Q: The target is a helix-turn-helix transcriptional regulator from Bacillaceae.

Target sequence: MYILMQYRKNERLIKLRKEKGLTQKNLADALNMNQSMISCVETGKKEFGKENKVKVANYFGVTVEYLFYERYMNETA

Starting minibinder sequence: MSERERLRREVRELIRELRELVRDHPEVREFVERSIRRVRRRYSLRQQRRVLRRMLAVVREVNLEDFDEVRDIIRFILRRQ

Predicted structure:
């Protein structure tokens, strides 16, 4: 399956982190998460569970919908 | 082949792929089947293709054991049509 091999970056998460001047490690430490998890989510290799989505969205002052659901409104292949 | 015939084939293929991916997750499967029925009844072929592609992305990326989240994201997608 062509699409099953494709990863979609979470561009909004990357942008929000960079706007705060944070490395992935800085963000992971602030949220008490593993840096590898932040990296995998940003590159699209993994997705946060709902509880962690809420935690991340609250940290940036945005909604779960804005950061994690609206990306599905853009079609892939 | 006409555009309409091409769209019908694309919609059928998307539906088949959705069904295959959720086959072993009964709660997600039942919800996806209801969603497919609603989409097919209420939307044009172009809208059906667009919505089904979005649903497919959800099913590929979200852990299917998390039925509540799969449902919430698909409801979000359907509400925005």
């Amino acid at each position: 399956m062509y699409i099953l091999m494709q990863y979609r970056k979470n561009e909004r998460l990357i942008k929000l982190r960079k706007e705060k001047g944070l490395t992935q490690k800085n963000l992971a430490d602030a949220l008490n998460m593993n840096q590898s998890m932040i990296s995998c989510v940003e590159t699209g290799k993994k997705e946060f569970g709902k509880e962690n989505k809420v935690k991340v969205a609250n940290y940036f002052g945005v909604t779960v919908e804005y950061l994690f659901y609206e990306r599905y409104m853009n079609e892939t292949a | 082949m006409s555009e309409r015939e091409r769209l019908r084939r694309e919609v059928r293929e998307l539906i088949r792929e959705l069904r295959e991916l959720v086959r072993d997750h009964p709660e997600v499967r039942e919800f996806v089947e209801r969603s497919i029925r609603r989409v097919r009844r209420r939307y044009s072929l172009r809208q059906q293709r667009r919505v089904l592609r979005r649903m497919l992305a959800v099913v590929r990326e979200v852990n299917l054991e998390d039925f509540d989240e799969v449902r919430d994201i698909i409801r979000f997608i359907l509400r925005r049509q």

A: All structures and effects on binding here are computed predictions, not measurements.

Q: How does the binder mutant Glu61Asp/Glu69Leu look for binding?

A: Unremarkable, with predicted binding about unchanged, so the starting design remains the running best. In helix 3, the shorter Asp61 keeps the salt bridge to target Arg8 but loses the hydrogen bond to target Tyr72. In helix 4, Leu69 trades a salt bridge with target Lys53 for contact with target Tyr7 and Tyr69. The binder shifts, and gains and losses may cancel.

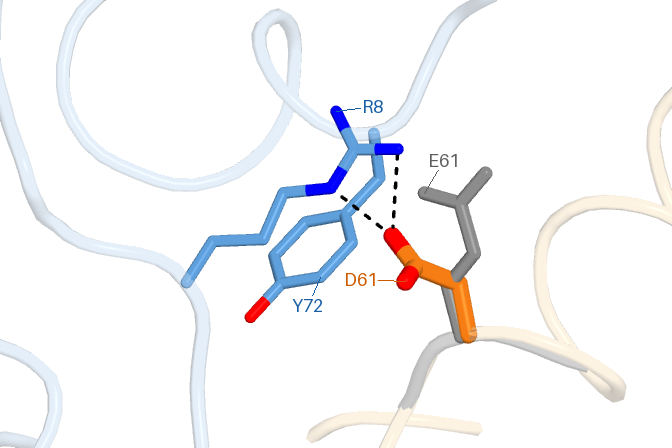
Glu61Asp beside target Arg8 and Tyr72, with the old binder overlaid on the new pose, the old side chain gray, the new one orange and target residues blue. In every panel, a dashed line is a polar contact in that particular model; the text counts only contacts that most of the models share.

Q: Is predicted binding stronger or weaker for Ala57Arg/Glu69His?

A: Stronger, and this becomes the running best. Ala57 in helix 3 touches target Tyr72, whereas the long, positive Arg57 reaches target Glu75 and the Asn74 backbone, despite lying near the target's positive Arg8. His69 replaces the salt bridge to target Lys53 with a hydrogen bond and rests against target Tyr7, Glu47 and Tyr69. Either change could be responsible.

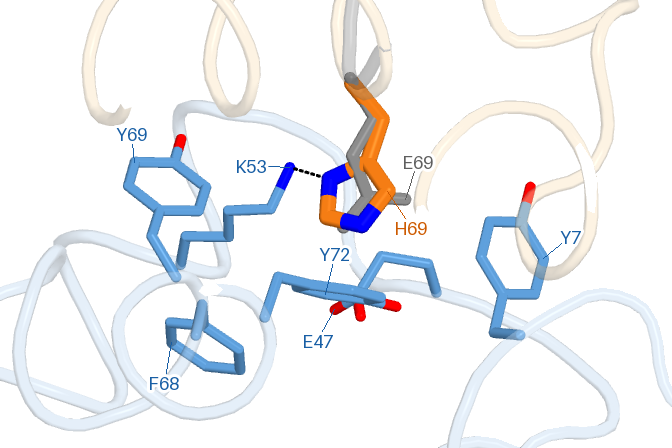
Glu69His among target Tyr7, Glu47, Lys53, Phe68, Tyr69 and Tyr72, with the old binder overlaid on the new pose.

Q: I'm curious whether Arg53Val/Glu61Phe/Phe76Leu holds the target more firmly than the running best does.

A: No, less firmly in the prediction, so it is dropped. Val53 in helix 3 gives up a marginal touch on target Glu75, and Phe61 swaps the salt bridge to target Arg8 for contact with target Tyr2. In helix 4, the smaller Leu76 still meets target Tyr69, Glu70 and Met73 but misses Glu65. The lost charge pair and the lost ring may both matter.

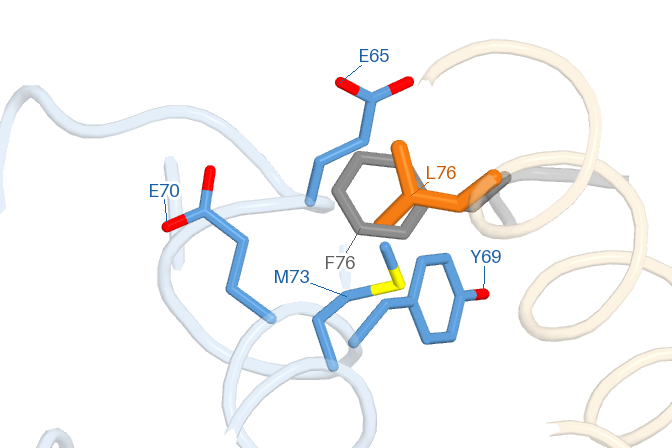
Phe76Leu beside target Glu65, Tyr69, Glu70 and Met73.

Q: Does Glu61Ala/Phe76Gly strengthen binding to the target?

A: No, predicted binding gets weaker, and the running best stands. Ala61 touches target Arg8 and Tyr72 but cannot form a salt bridge. Gly76, lacking a side chain, only grazes target Glu65 and Met73. Binder Arg80 gains salt bridges to target Glu65 and Glu70, apparently too little compensation.

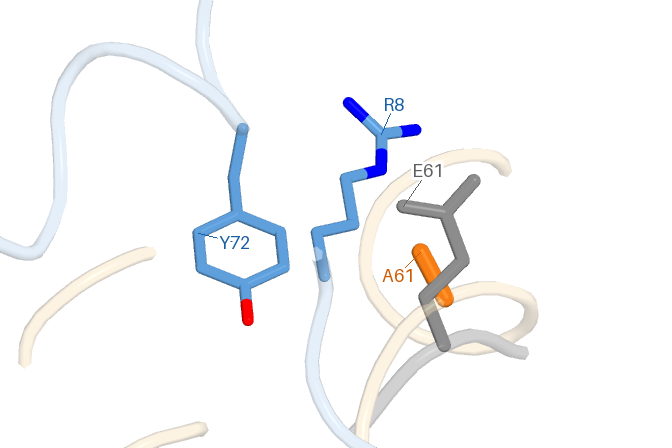
Glu61Ala beside target Arg8 and Tyr72.

Q: How does Arg79Lys look for binding?

A: Unremarkable: computed binding is about the same, and Arg79 stays. This helix 4 arginine forms a salt bridge with target Glu65, while lysine finds no lasting contact, which suggests that the bridge contributes little.

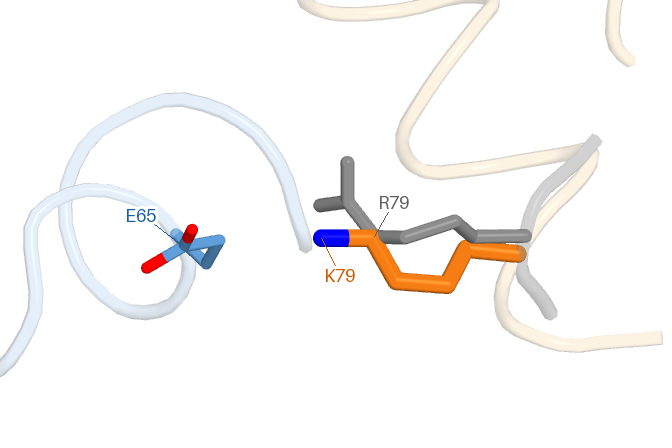
Arg79Lys near target Glu65.

Q: Pick the word for the His69Phe mutant's predicted binding: stronger or weaker?

A: Neither; about equal, so His69 stays. Phenylalanine keeps the contacts with target Tyr7, Glu47 and Tyr69 and adds Tyr72, but touches target Lys53 without a hydrogen bond. Binder Arg54 also loses its bond to the target Met73 backbone. Extra packing may offset the lost polar contacts.

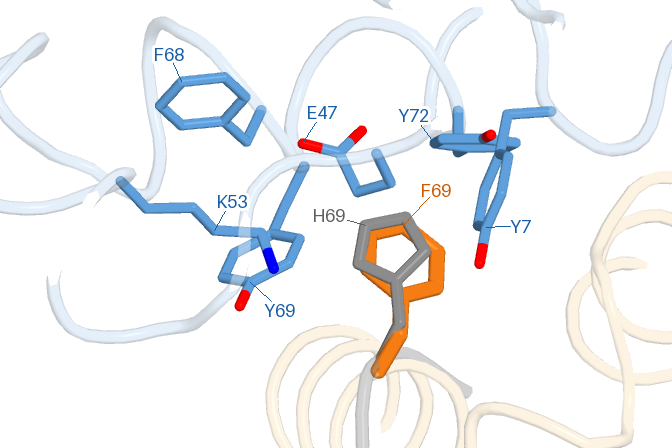
His69Phe among target Tyr7, Glu47, Lys53, Phe68, Tyr69 and Tyr72.

Q: Would Arg54Lys/Ile73Met/Arg79His leave the target bound more firmly than the running best does?

A: No, far less firmly by prediction, and none of it is kept. In helix 3, Lys54 only brushes target Met73, where arginine both packs and bonds to the backbone. The binder's new Met73, in helix 4, meets target Tyr69 and Tyr72 as isoleucine does, while His79 loses the bridge to target Glu65. Binder Arg57 and Val58 lose contacts too, so helix 3 may sit less snugly.

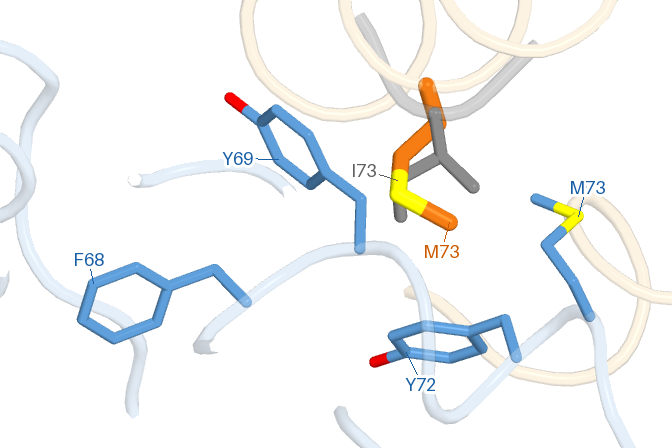
Ile73Met beside target Phe68, Tyr69, Tyr72 and Met73.

Q: Does Arg54Val/Val58Tyr/Asn63Tyr strengthen binding?

A: No, predicted binding gets much weaker, and the mutant is discarded. In the running best, Arg54 holds target Met73, Val58 in helix 3 lies against target Tyr72, and loop residue Asn63 hydrogen-bonds to target Gln6. The bulky tyrosines might crowd these sites, but the mutant cannot be placed reliably, so its contacts are unknown.

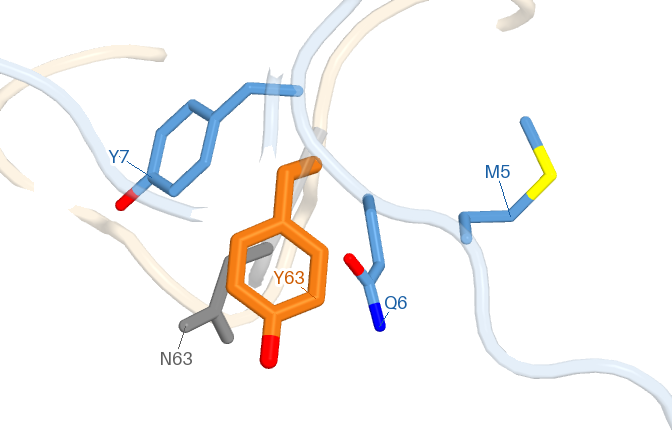
Asn63Tyr near target Met5, Gln6 and Tyr7.

Q: How does Arg54Tyr/Asp72Leu look for binding?

A: Poor; modelled binding deteriorates, so neither change is kept. Tyr54 still touches target Met73, with its hydrogen bond moving to the target Asn74 backbone. Leu72 in helix 4 touches target Tyr69 as aspartate does, but lacks the charge. With contacts both gained and lost elsewhere, no clear explanation emerges.

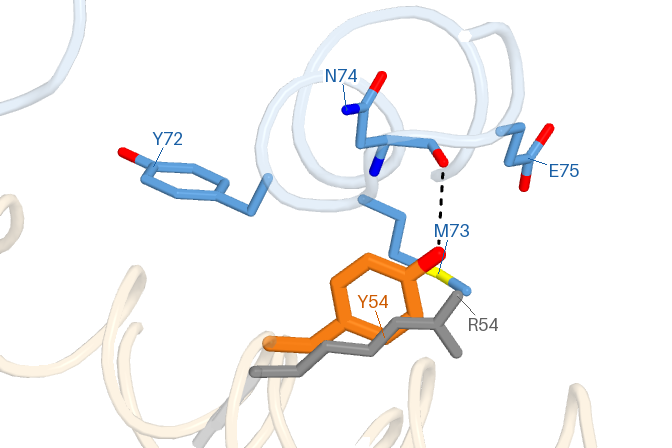
Arg54Tyr beside target Tyr72, Met73, Asn74 and Glu75.

Q: Stronger or weaker: which describes binding for Arg57Leu/Glu61Thr/Asp66Gly?

A: Much weaker, as predicted, so the running best stands. Leu57 touches target Tyr72 but gives up the polar links to target Asn74 and Glu75. Thr61 meets target Arg8 without a salt bridge, and Gly66 in the loop loses the hydrogen bond to target Tyr7. Removing these polar partners together probably accounts for the drop.

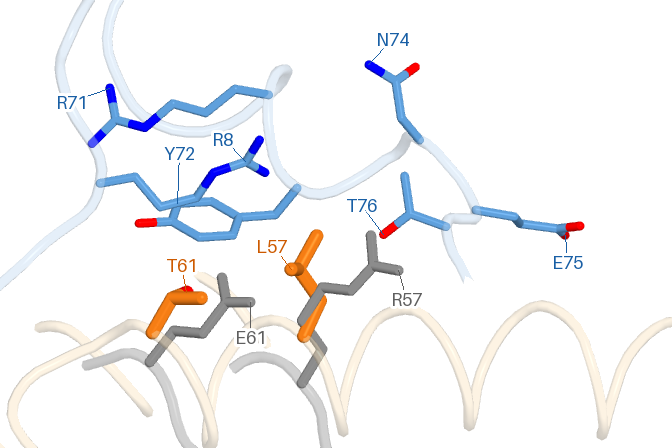
Arg57Leu/Glu61Thr among target Arg8, Arg71, Tyr72, Asn74, Glu75 and Thr76.

Q: I wonder whether Val62Asp/Asn63His/Phe76His binds the target more firmly than the running best does.

A: No, it is predicted to bind far less firmly and is set aside. Beforehand, loop residues Val62 and Asn63 cover target Gln6, Tyr7 and Tyr72, and Phe76 lies along the target helix around Tyr69 and Met73. No trustworthy arrangement emerges afterward. Placing a charge at 62 and a polar ring at 76 against these largely nonpolar surfaces may be costly.

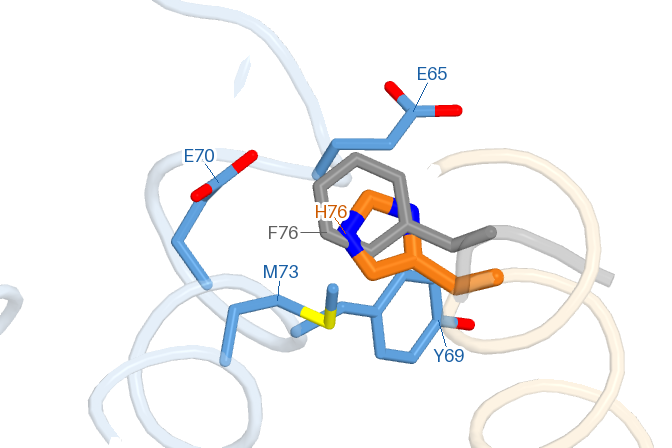
Phe76His beside target Glu65, Tyr69, Glu70 and Met73.

Q: Does Arg57Gln/Asp72Pro strengthen binding?

A: No, computed binding gets weaker, and both changes are dropped. Neutral Gln57 keeps the bond to the target Asn74 backbone but loses the salt bridge to target Glu75. Pro72 still touches target Tyr69, though proline lacks a backbone hydrogen-bond donor and may distort helix 4.

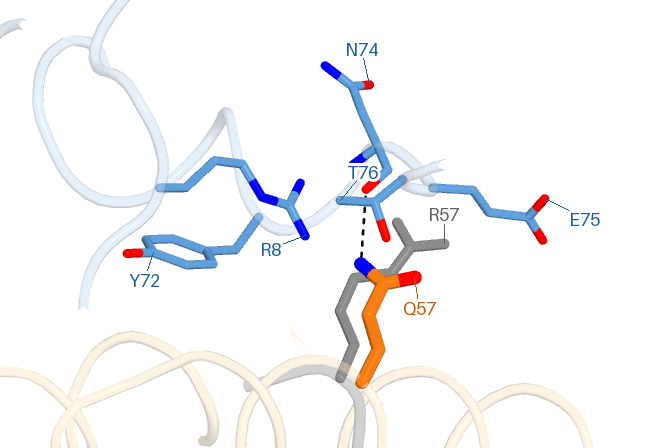
Arg57Gln among target Arg8, Tyr72, Asn74, Glu75 and Thr76.

Q: How does Val58Tyr/Ile77Val look for binding?

A: Very poor; predicted binding deteriorates sharply, leaving the running best in place. Val58 sits against target Tyr72, and Ile77 in helix 4 against target Met73. The mutant has no dependable placement. Both mutants carrying Tyr58 fare this way, hinting at crowding, though neither isolates that change.

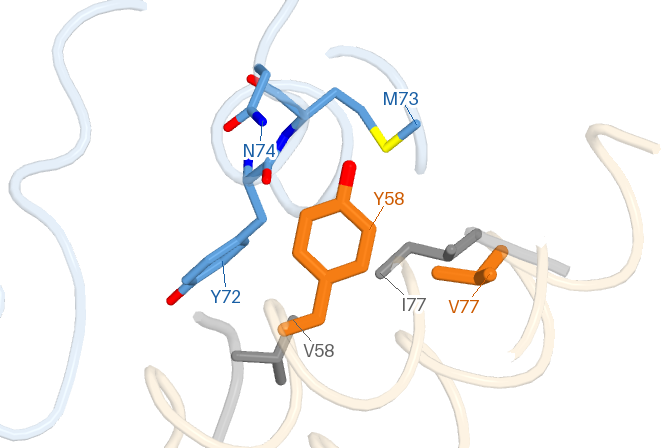
Val58Tyr/Ile77Val beside target Tyr72, Met73 and Asn74.

Q: Which word fits binding for His69Arg: stronger or weaker?

A: Weaker, by a large predicted margin, so His69 stays. Histidine fits among target Tyr7, Glu47 and Tyr69 and bonds to target Lys53, while arginine yields no reliable complex. Since glutamate, leucine and phenylalanine are all accommodated here, a long, positive side chain near that lysine is a plausible cause.

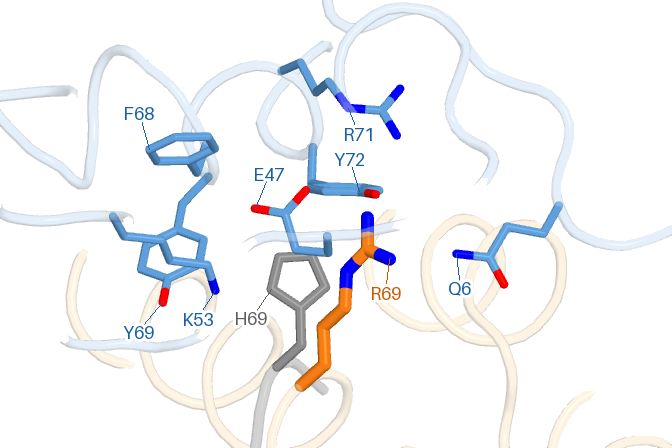
His69Arg among target Gln6, Glu47, Lys53, Phe68, Tyr69, Arg71 and Tyr72.

Q: Is the target bound more firmly with Arg54Met than with the running best?

A: Yes, more firmly in the prediction, making this the new running best. Met54 keeps the contact with target Met73 but loses the hydrogen bond to its backbone, and binder Arg57 eases away from target Glu75. No new contact explains the gain, though a flexible, nonpolar side chain may suit the target's methionine better.

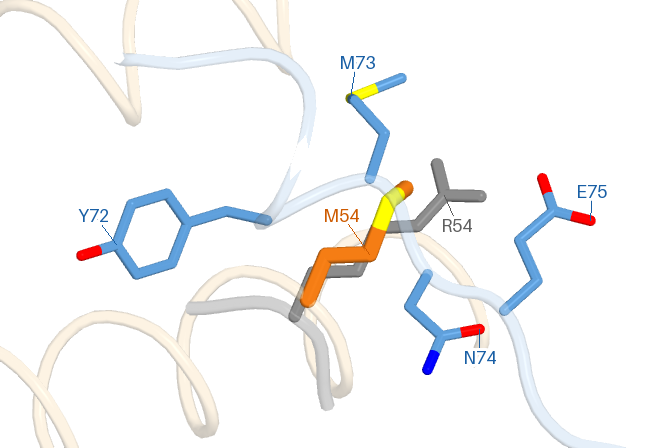
Arg54Met beside target Tyr72, Met73, Asn74 and Glu75.

Q: Does Arg57Ala/Asp72Phe strengthen binding?

A: No, binding is predicted to get far weaker, so neither is kept. In the running best, Arg57 only skims target Arg8, Tyr72 and Asn74, while Asp72 touches target Tyr69 and forms a salt bridge with target Lys50. Replacing that charge with a bulky ring may hurt, but the mutant's position is too uncertain to tell.

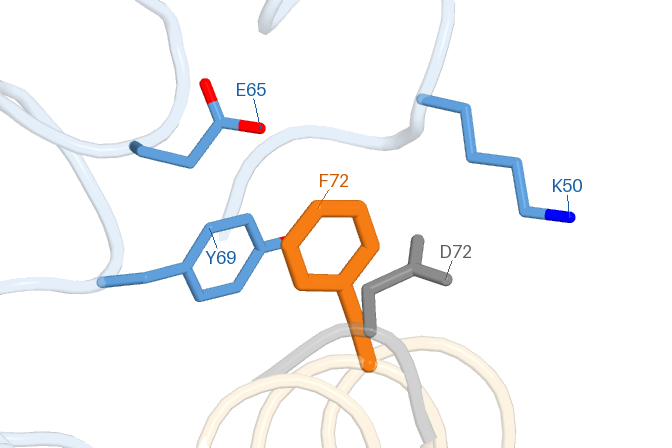
Asp72Phe near target Lys50, Glu65 and Tyr69.

Q: How does Phe76Tyr look for binding?

A: Poor; predicted binding deteriorates, and Phe76 stays. Both rings meet target Glu65, Tyr69, Glu70 and Met73, so the contacts do not explain it. Perhaps the added hydroxyl is partly buried without a hydrogen-bond partner.

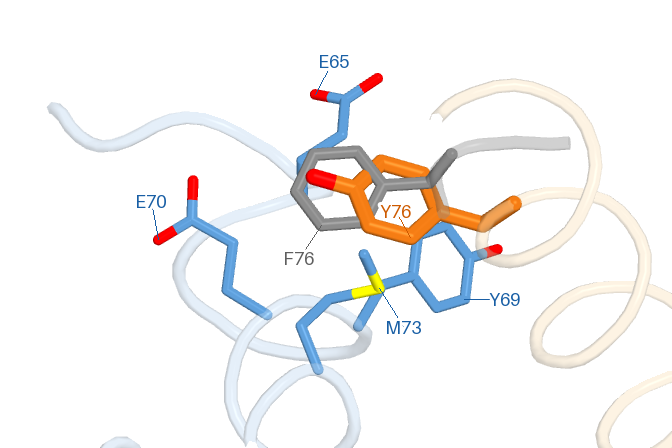
Phe76Tyr beside target Glu65, Tyr69, Glu70 and Met73.

Q: Is binding stronger or weaker for Glu20Arg/Asp68Glu/Ile73Ala?

A: Stronger by prediction, and it becomes the running best. Position 20 in helix 1 has no lasting target contact either way, and Glu68 in helix 4 newly grazes target Gly49 and Lys50. Ala73 still meets target Tyr69 and Tyr72. Binder Glu61, Asn63 and Asp66 gain hydrogen bonds to the backbones of target Arg8, Lys45 and Glu47, while the loop gives up bonds to target Gln6 and Tyr7. The smaller alanine may permit this resettling, but no mutant isolates it.

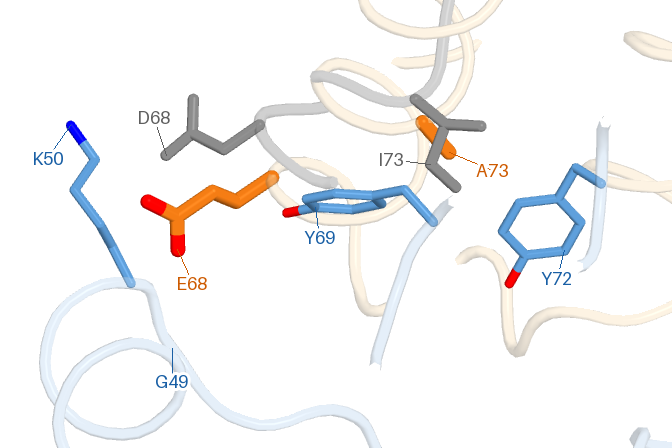
Asp68Glu/Ile73Ala near target Gly49, Lys50, Tyr69 and Tyr72.

Q: Which design is best overall?

A: The one carrying Glu20Arg/Arg54Met/Ala57Arg/Asp68Glu/Glu69His/Ile73Ala. It is predicted to bind far better than the start, with a confidently modelled interface.

Final sequence: MSERERLRREVRELIRELRRLVRDHPEVREFVERSIRRVRRRYSLRQQRRVLRMMLRVVREVNLEDFEHVRDAIRFILRRQ

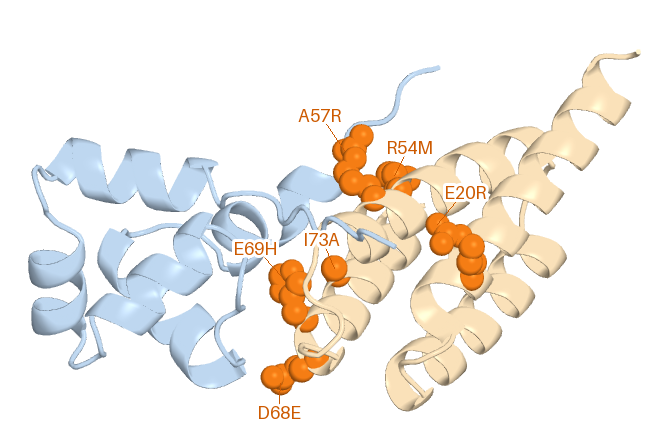
The whole final complex, with the target pale blue, the binder pale orange and side chains that differ from the start as orange spheres.

Q: What does this target want from a binder?

A: The predictions favor a nonpolar face, built from helices 3 and 4 and their connecting loop, over target Tyr69, Tyr72 and Met73. On the binder, that means methionine at 54, compact valines at 58 and 62, phenylalanine at 76, isoleucine at 77 and possibly a small residue at 73. Met54 and Phe76 have the most direct support, from single changes.

Around that face, they favor an uncharged ring at binder position 69, either histidine or phenylalanine, and an acidic residue at 61 for target Arg8. Binder Arg57, Asn63 and Asp66 supply hydrogen bonds to the target backbone, and Asp72 sits by target Tyr69. Support for these polar choices, apart from position 69, comes only from combined changes.

The predictions disfavor arginine at binder position 69 and tyrosine at 76. Less certainly, they also argue against bulk at 58, charge at 62, a smaller or more polar residue at 76, and removing the charges at 57, 61 or 72.